The binder covers a mostly helical surface of L-2-amino-thiazoline-4-carboxylic acid hydrolase from Bacillota, where leucines and aromatic side chains lie among arginines, lysines and histidines. It is an 81-residue minibinder of three helices, and its first helix runs along this surface.

Target sequence: MSKINNIAKNVNDDKIQALRDAFGHRAMWLYYLLDEVKKTGCENWKDIGYKATFRCGCFHGEHFKTLINGTTLKDFETEFAEPNGNGRKIFEMEEILKTDNEYYLDFHYCPLVEAWQKLGCTDEEIEVLCDIAMNGDRGIASVFNDFEFTLGKTIAQGHNCCEIRFNKKK

Starting binder sequence: SQEDENVADLIMYLLEQLQASQEIMFSDDAGEIKALRALFNEFENMFRETLAGVKMQDMKSRFQNALNKMLAYRDEVLAQK

The predicted pose of the binder on its target:
Amino acid sequence: MSKINNIAKNVNDDKIQALRDAFGHRAMWLYYLLDEVKKTGCENWKDIGYKATFRCGCFHGEHFKTLINGTTLKDFETEFAEPNGNGRKIFEMEEILKTDNEYYLDFHYCPLVEAWQKLGCTDEEIEVLCDIAMNGDRGIASVFNDFEFTLGKTIAQGHNCCEIRFNKKK
Amino acid sequence: SQEDENVADLIMYLLEQLQASQEIMFSDDAGEIKALRALFNEFENMFRETLAGVKMQDMKSRFQNALNKMLAYRDEVLAQK
């Protein structure tokens, strides 16, 4: 029996459900691509995954830099939490702290985990896939001066939420 | 290794193309079925074109398997609707 609890509280908005499905399909592709790498006998398949998602994050971070007015984490929030205007609803985000130097969110639902569960991935596989996928946020942070991303507890680990933590040194 | 770096770049490229296809879906007020159809059609075409250009033959063959699995999923989902 799975230890993962990943149930959305609000499923009444068809557009949000379609967006969740789109994130889920991206998660399915990540799994299938990495599973094929693993099947070649490649022992470094996890490292390949981390590199790929980090590079995705760097690409997105550079794009965010072109859109953001300013250099603070409050400024960063405009693109990270609202990349398509619906991110807060998709992940059921809770804002924990927002200052110039700290941007902390708790995500209470993850459509990526939902997709991996539908594929029949084990809890252990989902934890690894989640860690690989979230390395994208490290990539995003890495292109800003002095931003750092830290992932705390996660839904994939069986916790109630994903602890998303961005910090900036003054 | 350079081979590992090339595989990571290929995966990164495919995932970025998927995200670009998602923008098409999100610009429409259509319901769930149209959004899913647009996602599958756009990404499938892009994926096939990307694989046609891949020179790493082992990865080309492996990633065709990933595409085939997603095509089976697409057919299952669309048959229910």

Every complex described here is a model, and every binding outcome is predicted from those models rather than measured. Each mutant is compared with its parent sequence, the best design up to that point, and all mutations are in the binder.

What would you expect from F26M, which replaces a binder phenylalanine resting on the target's Leu19 and Ala22?

Probably nothing: predicted binding is about the same, and the mutation is not kept. Met26 lies against the target's Ala18 and Leu19, so one hydrophobic contact seems to stand in for another.

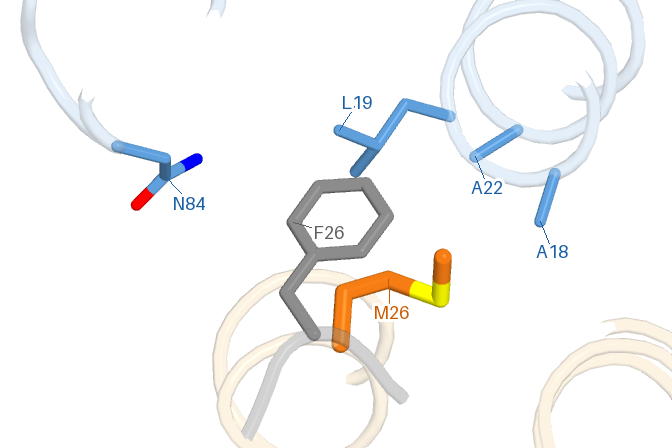
F26M beside target Ala18, Leu19 and Ala22, with the old side chain in gray, the new one in orange and target residues in blue. Here and below, any dashes link polar atoms that lie close in one sampled model; a bond that most other predictions lack is treated as absent in the text.

Does E5D/M12Q/F47H favour or disfavour binding? Binder Glu5 forms salt bridges with target Lys51 and Arg55, Met12 sits against target Ala52, Arg55, Cys56 and Phe59, and Phe47 meets target Trp29 and Leu33.

It is predicted to disfavour binding heavily and is discarded. The mutant cannot be placed reliably on the target, so its contacts are unknown. Putting polar groups at hydrophobic sites is a plausible cause, though no single mutation can be blamed.

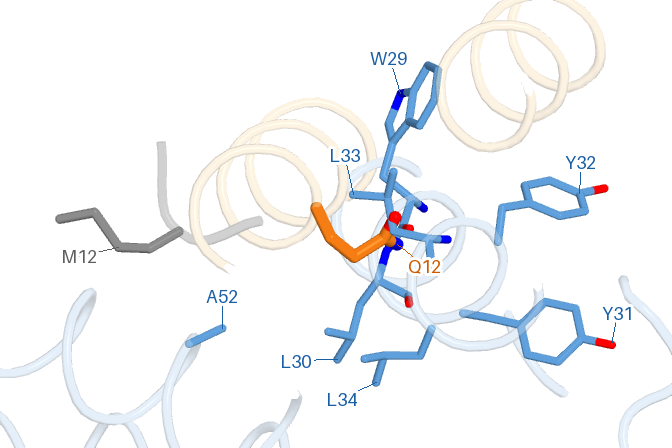
M12Q overlaid on the parent's pose, with target Trp29, Leu30, Leu33 and Ala52.

Could L15M/Q19E/K55E boost predicted affinity? Binder Leu15 touches target Leu30 and Cys56, Gln19 leans on target Arg26 and hydrogen-bonds to His60, and the binder's loop residue Lys55 has no lasting contact.

Yes, the predicted gain is large, and this mutant becomes the parent sequence. Met15 meets target Arg26 and Leu30, while Glu19 adds a salt bridge to that arginine and keeps the histidine bond. Binder Glu55 still has no steady partner. Elsewhere, binder Glu32 no longer sits near the like charge of target Asp21. A more acidic binder may suit this basic surface, but the gain cannot be assigned to one mutation.

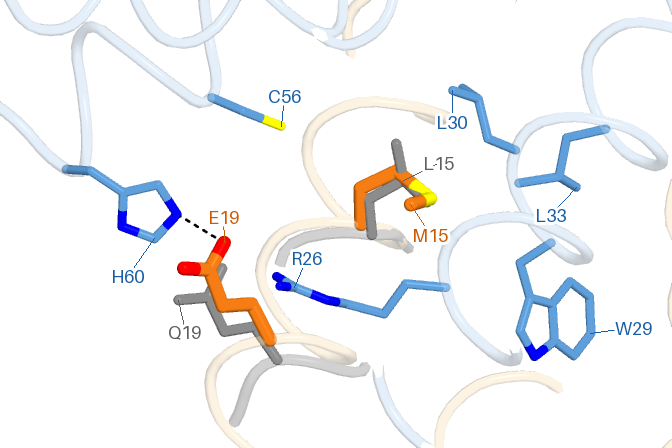
L15M and Q19E with target Arg26, Leu30, Cys56 and His60.

Is D4A/V7W/E32Y expected to be a stronger binder than the parent sequence? Binder Asp4 hydrogen-bonds to target Asn44, both Asp4 and Val7 touch target Ile48, and Glu32 lies against target Asp14, Lys15 and Ala18.

No, it is predicted to be weaker and is dropped. Trp7 reaches target Val37, but Ala4 loses the hydrogen bond and Tyr32 retains only target Lys15. Binder Glu16 also loses its bond to target His60. The lost polar contacts, or the bulk of tryptophan, may unsettle the first helix.

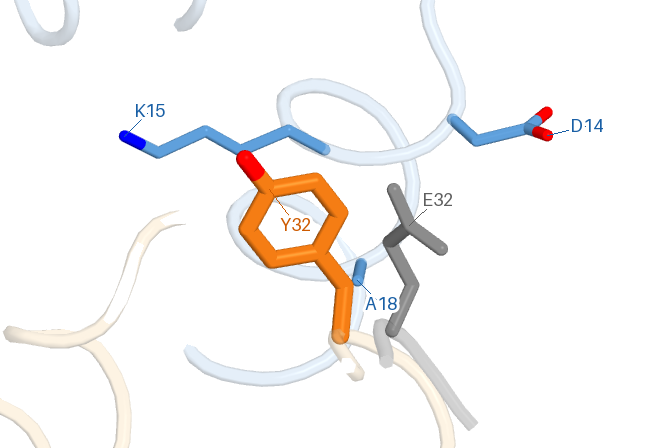
E32Y with target Asp14, Lys15 and Ala18.

What should D9L do to binding, given that binder Asp9 forms a salt bridge with target Arg55?

It is predicted to strengthen binding, and it joins the parent sequence. Leu9 rests against the same arginine, while binder Ala8 gains contact with target Lys51 and Ala52, and Met15 with target Trp29. A few other contacts lapse. Arginine's hydrocarbon stem can accommodate leucine, which may seat the helix better in this particular sequence.

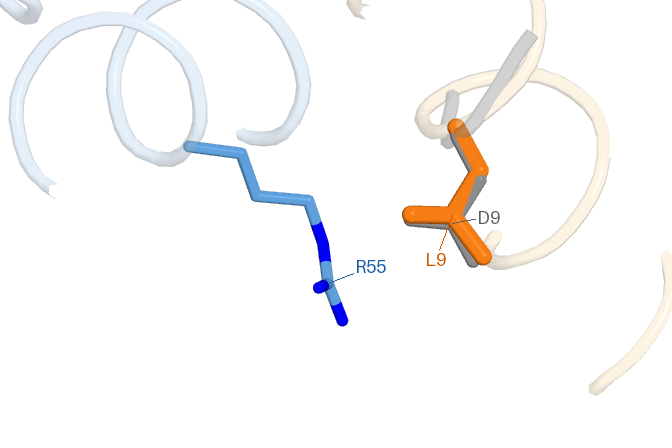
D9L with target Arg55.

Does I11A/L14I/R62S help or hinder binding? Binder Ile11 touches target Leu33 and Ala52, Leu14 touches the same leucine, and Arg62 pairs with target Glu36 near the positive Lys39.

It does neither in the prediction, so the parent sequence stands. Ala11 only grazes its partners, Ile14 adds target Trp29, and Ser62 hydrogen-bonds to target Glu36. Relief of charge repulsion may offset the lost packing.

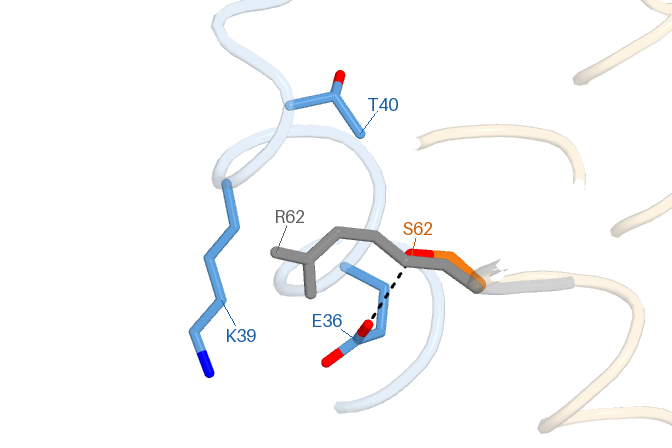
R62S with target Glu36, Lys39 and Thr40.

Could E5D alone raise computed affinity, by shortening the binder glutamate that pairs with target Lys51 and Arg55?

No, predicted binding stays level, and Glu5 remains. Asp5 keeps only the bridge to the lysine, which apparently suffices. This points to M12Q or F47H as the trouble in the earlier triple mutant, although the parent sequence has since changed.

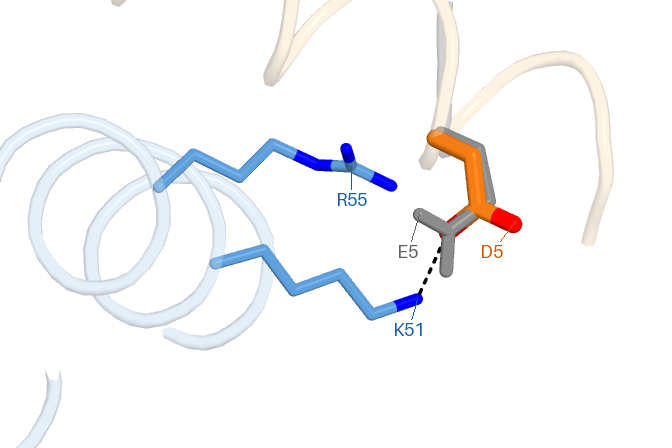
E5D with target Lys51 and Arg55.

Is E5D/M59I/K69E predicted to bind more tightly than the parent sequence? Besides shortening Glu5, it replaces binder Met59, which touches target Val37 and Thr40, and Lys69, which lies on target Trp29 and Tyr32.

No, it is modelled as equivalent and is set aside. Asp5 again pairs with target Lys51, Ile59 keeps target Thr40, and Glu69 adds a hydrogen bond to target Tyr32. Position 69 seems to accept either charge.

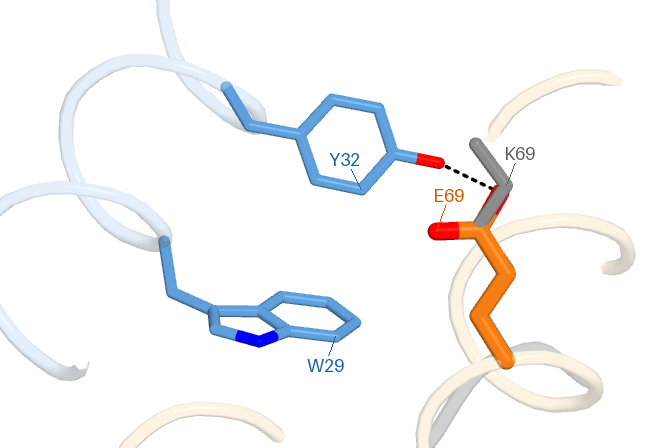
K69E with target Trp29 and Tyr32.

What effect, if any, would you expect from E19Q, where binder Glu19 has a salt bridge to target Arg26 and a hydrogen bond to His60?

Little or none is predicted, and Glu19 stays. Gln19 loses the salt bridge but preserves the packing and the hydrogen bond. This charge alone is therefore unlikely to explain the earlier large gain.

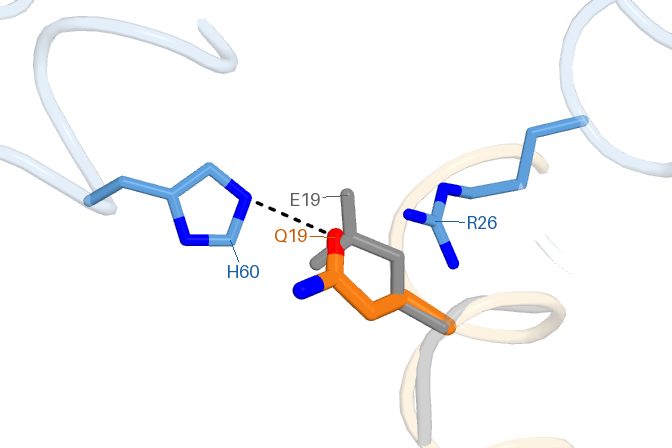
E19Q with target Arg26 and His60.

Is D58L/K69R/M70L favourable or unfavourable? In the binder's third helix, Asp58 touches target Thr40, Lys69 touches target Trp29 and Tyr32, and Met70 shares that tryptophan.

It is predicted to be neither and is not carried forward. Each new side chain keeps the old partners, which may explain the tie, although Arg69 adds a hydrogen bond to the tyrosine.

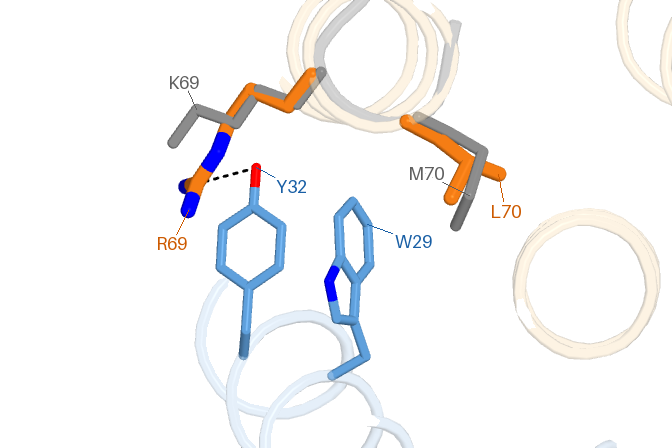
K69R and M70L with target Trp29 and Tyr32.

Might M15L/E19Q/A66L improve modelled affinity? Binder Met15 contacts target Arg26, Trp29 and Leu30, Glu19 engages target Arg26 and His60, and Ala66 touches target Tyr32.

No, computed binding holds steady, and the parent sequence is retained. Leu15 meets target Leu30, Leu33 and Cys56, Gln19 gives up the salt bridge, and Leu66 reaches target Trp29, Leu33 and Glu36. Either leucine serves about as well as methionine at position 15, or the larger residue at 66 makes up for a loss.

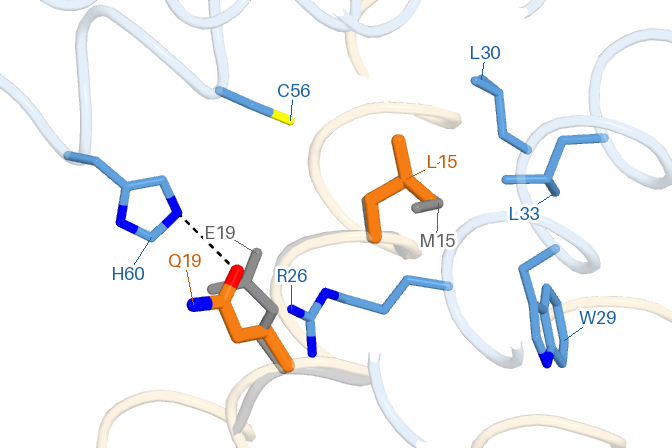
M15L and E19Q with target Arg26, Leu30, Leu33, Cys56 and His60.

Is R62K expected to be stronger than the parent sequence, whose Arg62 forms a salt bridge with target Glu36 beside Lys39?

No, the two are predicted to be equivalent, and arginine stays. Lys62 keeps the bridge and also touches target Thr40, so it appears to do much the same job.

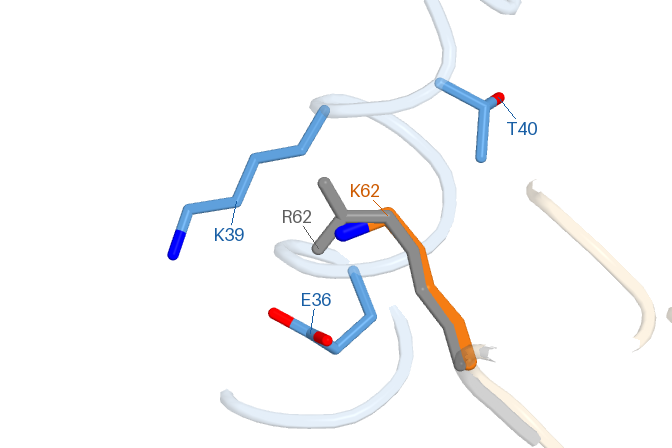
R62K with target Glu36, Lys39 and Thr40.

How would you expect M12Y to affect binding, with binder Met12 lying against target Arg55, Cys56 and Phe59?

Hardly at all, according to the model, and it is not adopted. Tyr12 has the same partners, although binder Glu5 loses its bridge to target Arg55. The site seems to have room for a ring.

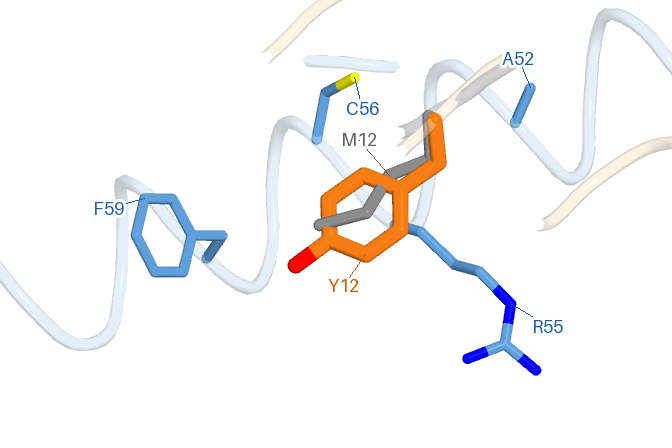
M12Y with target Ala52, Arg55, Cys56 and Phe59.

Does E5D/L9D/E19Q favour or disfavour binding? Binder Glu5 pairs with target Lys51 and Arg55, Leu9 rests on that arginine, and Glu19 engages target Arg26 and His60.

It is predicted to do neither, and the parent sequence stays. Asp5 keeps both salt bridges and adds a backbone hydrogen bond to target Arg55, Asp9 pairs with that arginine, and Gln19 loses its bridge. The new polar contacts may make up for the missing leucine, whose advantage seems to depend on the surrounding sequence.

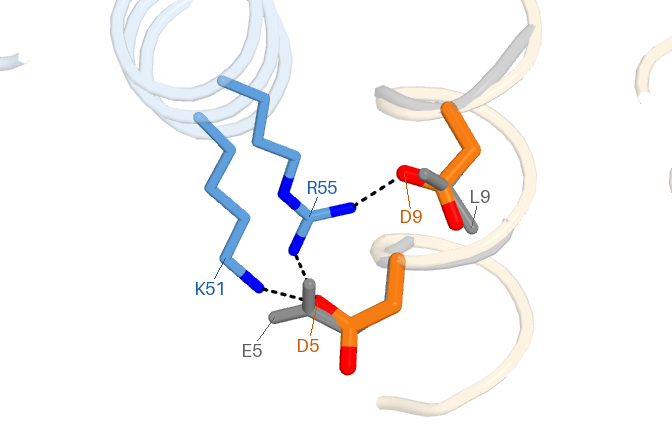
E5D and L9D with target Lys51 and Arg55.

Could V7I/E16D/F63A boost predicted binding? Binder Val7 touches target Ile48, Glu16 touches target Phe59 and hydrogen-bonds to His60, and Phe63 meets target Val37.

No, binding is expected to stay level, leaving the parent sequence in place. Ile7 keeps its partner, Asp16 only brushes target Cys56 and Phe59, and Ala63 makes no consistent contact. The lost interactions may be minor, or balanced by binder Met15 reaching target Leu33.

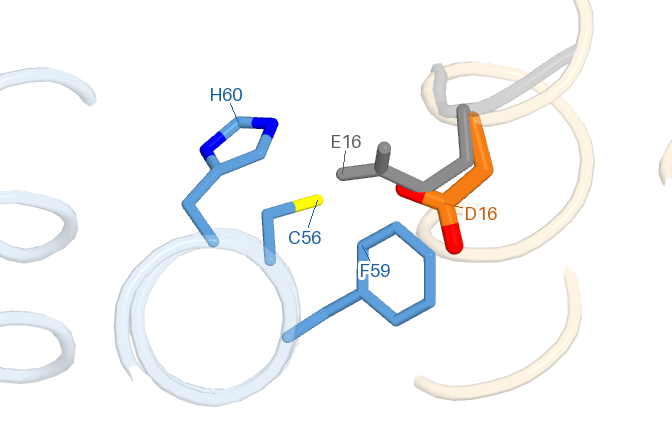
E16D with target Cys56, Phe59 and His60.

Is E16Y predicted to be a stronger binder than the parent sequence, whose Glu16 lies against target Phe59 and hydrogen-bonds to His60?

No, it is modelled as equivalent and is not kept. Tyr16 meets target Cys56 and Phe59 but loses the histidine bond, while binder Met12 and Met15 give up some packing. That hydrogen bond appears dispensable here.

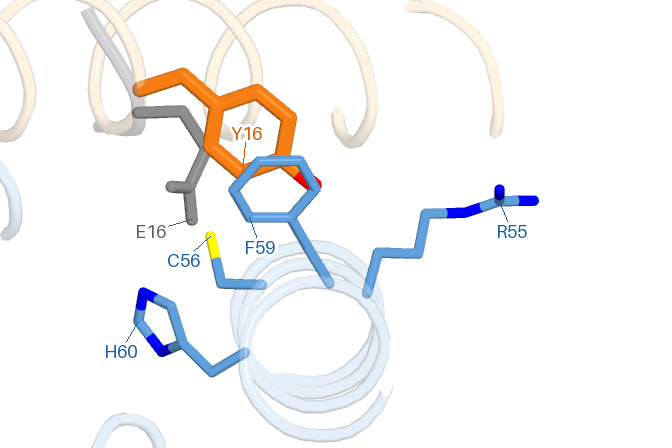
E16Y with target Arg55, Cys56, Phe59 and His60.

What would you expect from M12W, which replaces the binder methionine touching target Arg55, Cys56 and Phe59?

Probably nothing: computed binding is about the same, and Met12 remains. Trp12 keeps those partners, again suggesting that the site accepts large, mostly hydrophobic side chains without rewarding extra bulk.

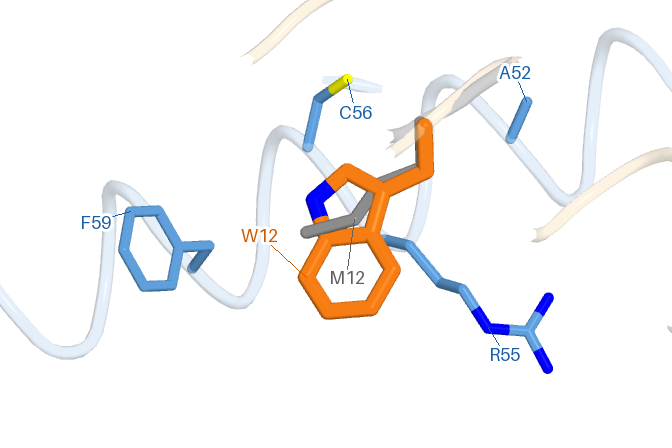
M12W with target Ala52, Arg55, Cys56 and Phe59.

The best design overall carries D9L/L15M/Q19E/K55E. It is predicted to bind far better than the starting binder, and its interface is modelled with confidence.

Final binder sequence: SQEDENVALLIMYLMEQLEASQEIMFSDDAGEIKALRALFNEFENMFRETLAGVEMQDMKSRFQNALNKMLAYRDEVLAQK

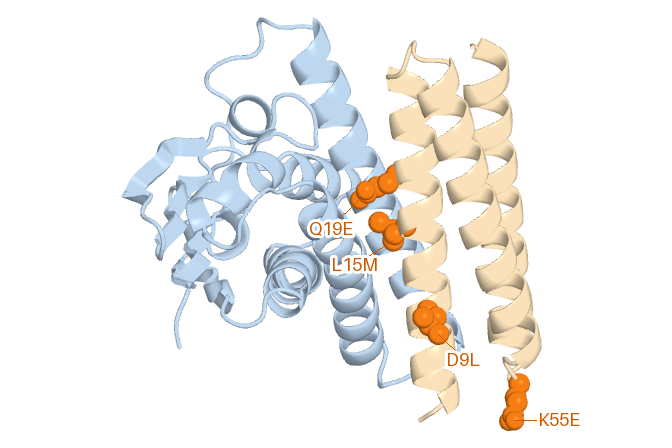
The whole final complex, with the target in pale blue, the binder in pale orange and the side chains of D9L/L15M/Q19E/K55E as orange spheres.

The predictions favour a binder whose first helix carries the interface, with support from the third. Position 12 suits methionine or an aromatic side chain against target Arg55, Cys56 and Phe59, and position 15 suits methionine or perhaps leucine against target Leu30. Hydrophobic residues at binder positions 14, 18 and 26 extend this strip. Around it, the models favour an acid at 5 for target Lys51, leucine at 9 beside target Arg55 in this sequence, and glutamate or glutamine at 19 for target Arg26 and His60. The third helix tolerates varied mutations without any predicted gain. The changes to avoid, each tested only as a group, are polar replacements at binder positions 12 and 47, and removal of the acids at 4 and 32 together with a bulky residue at 7.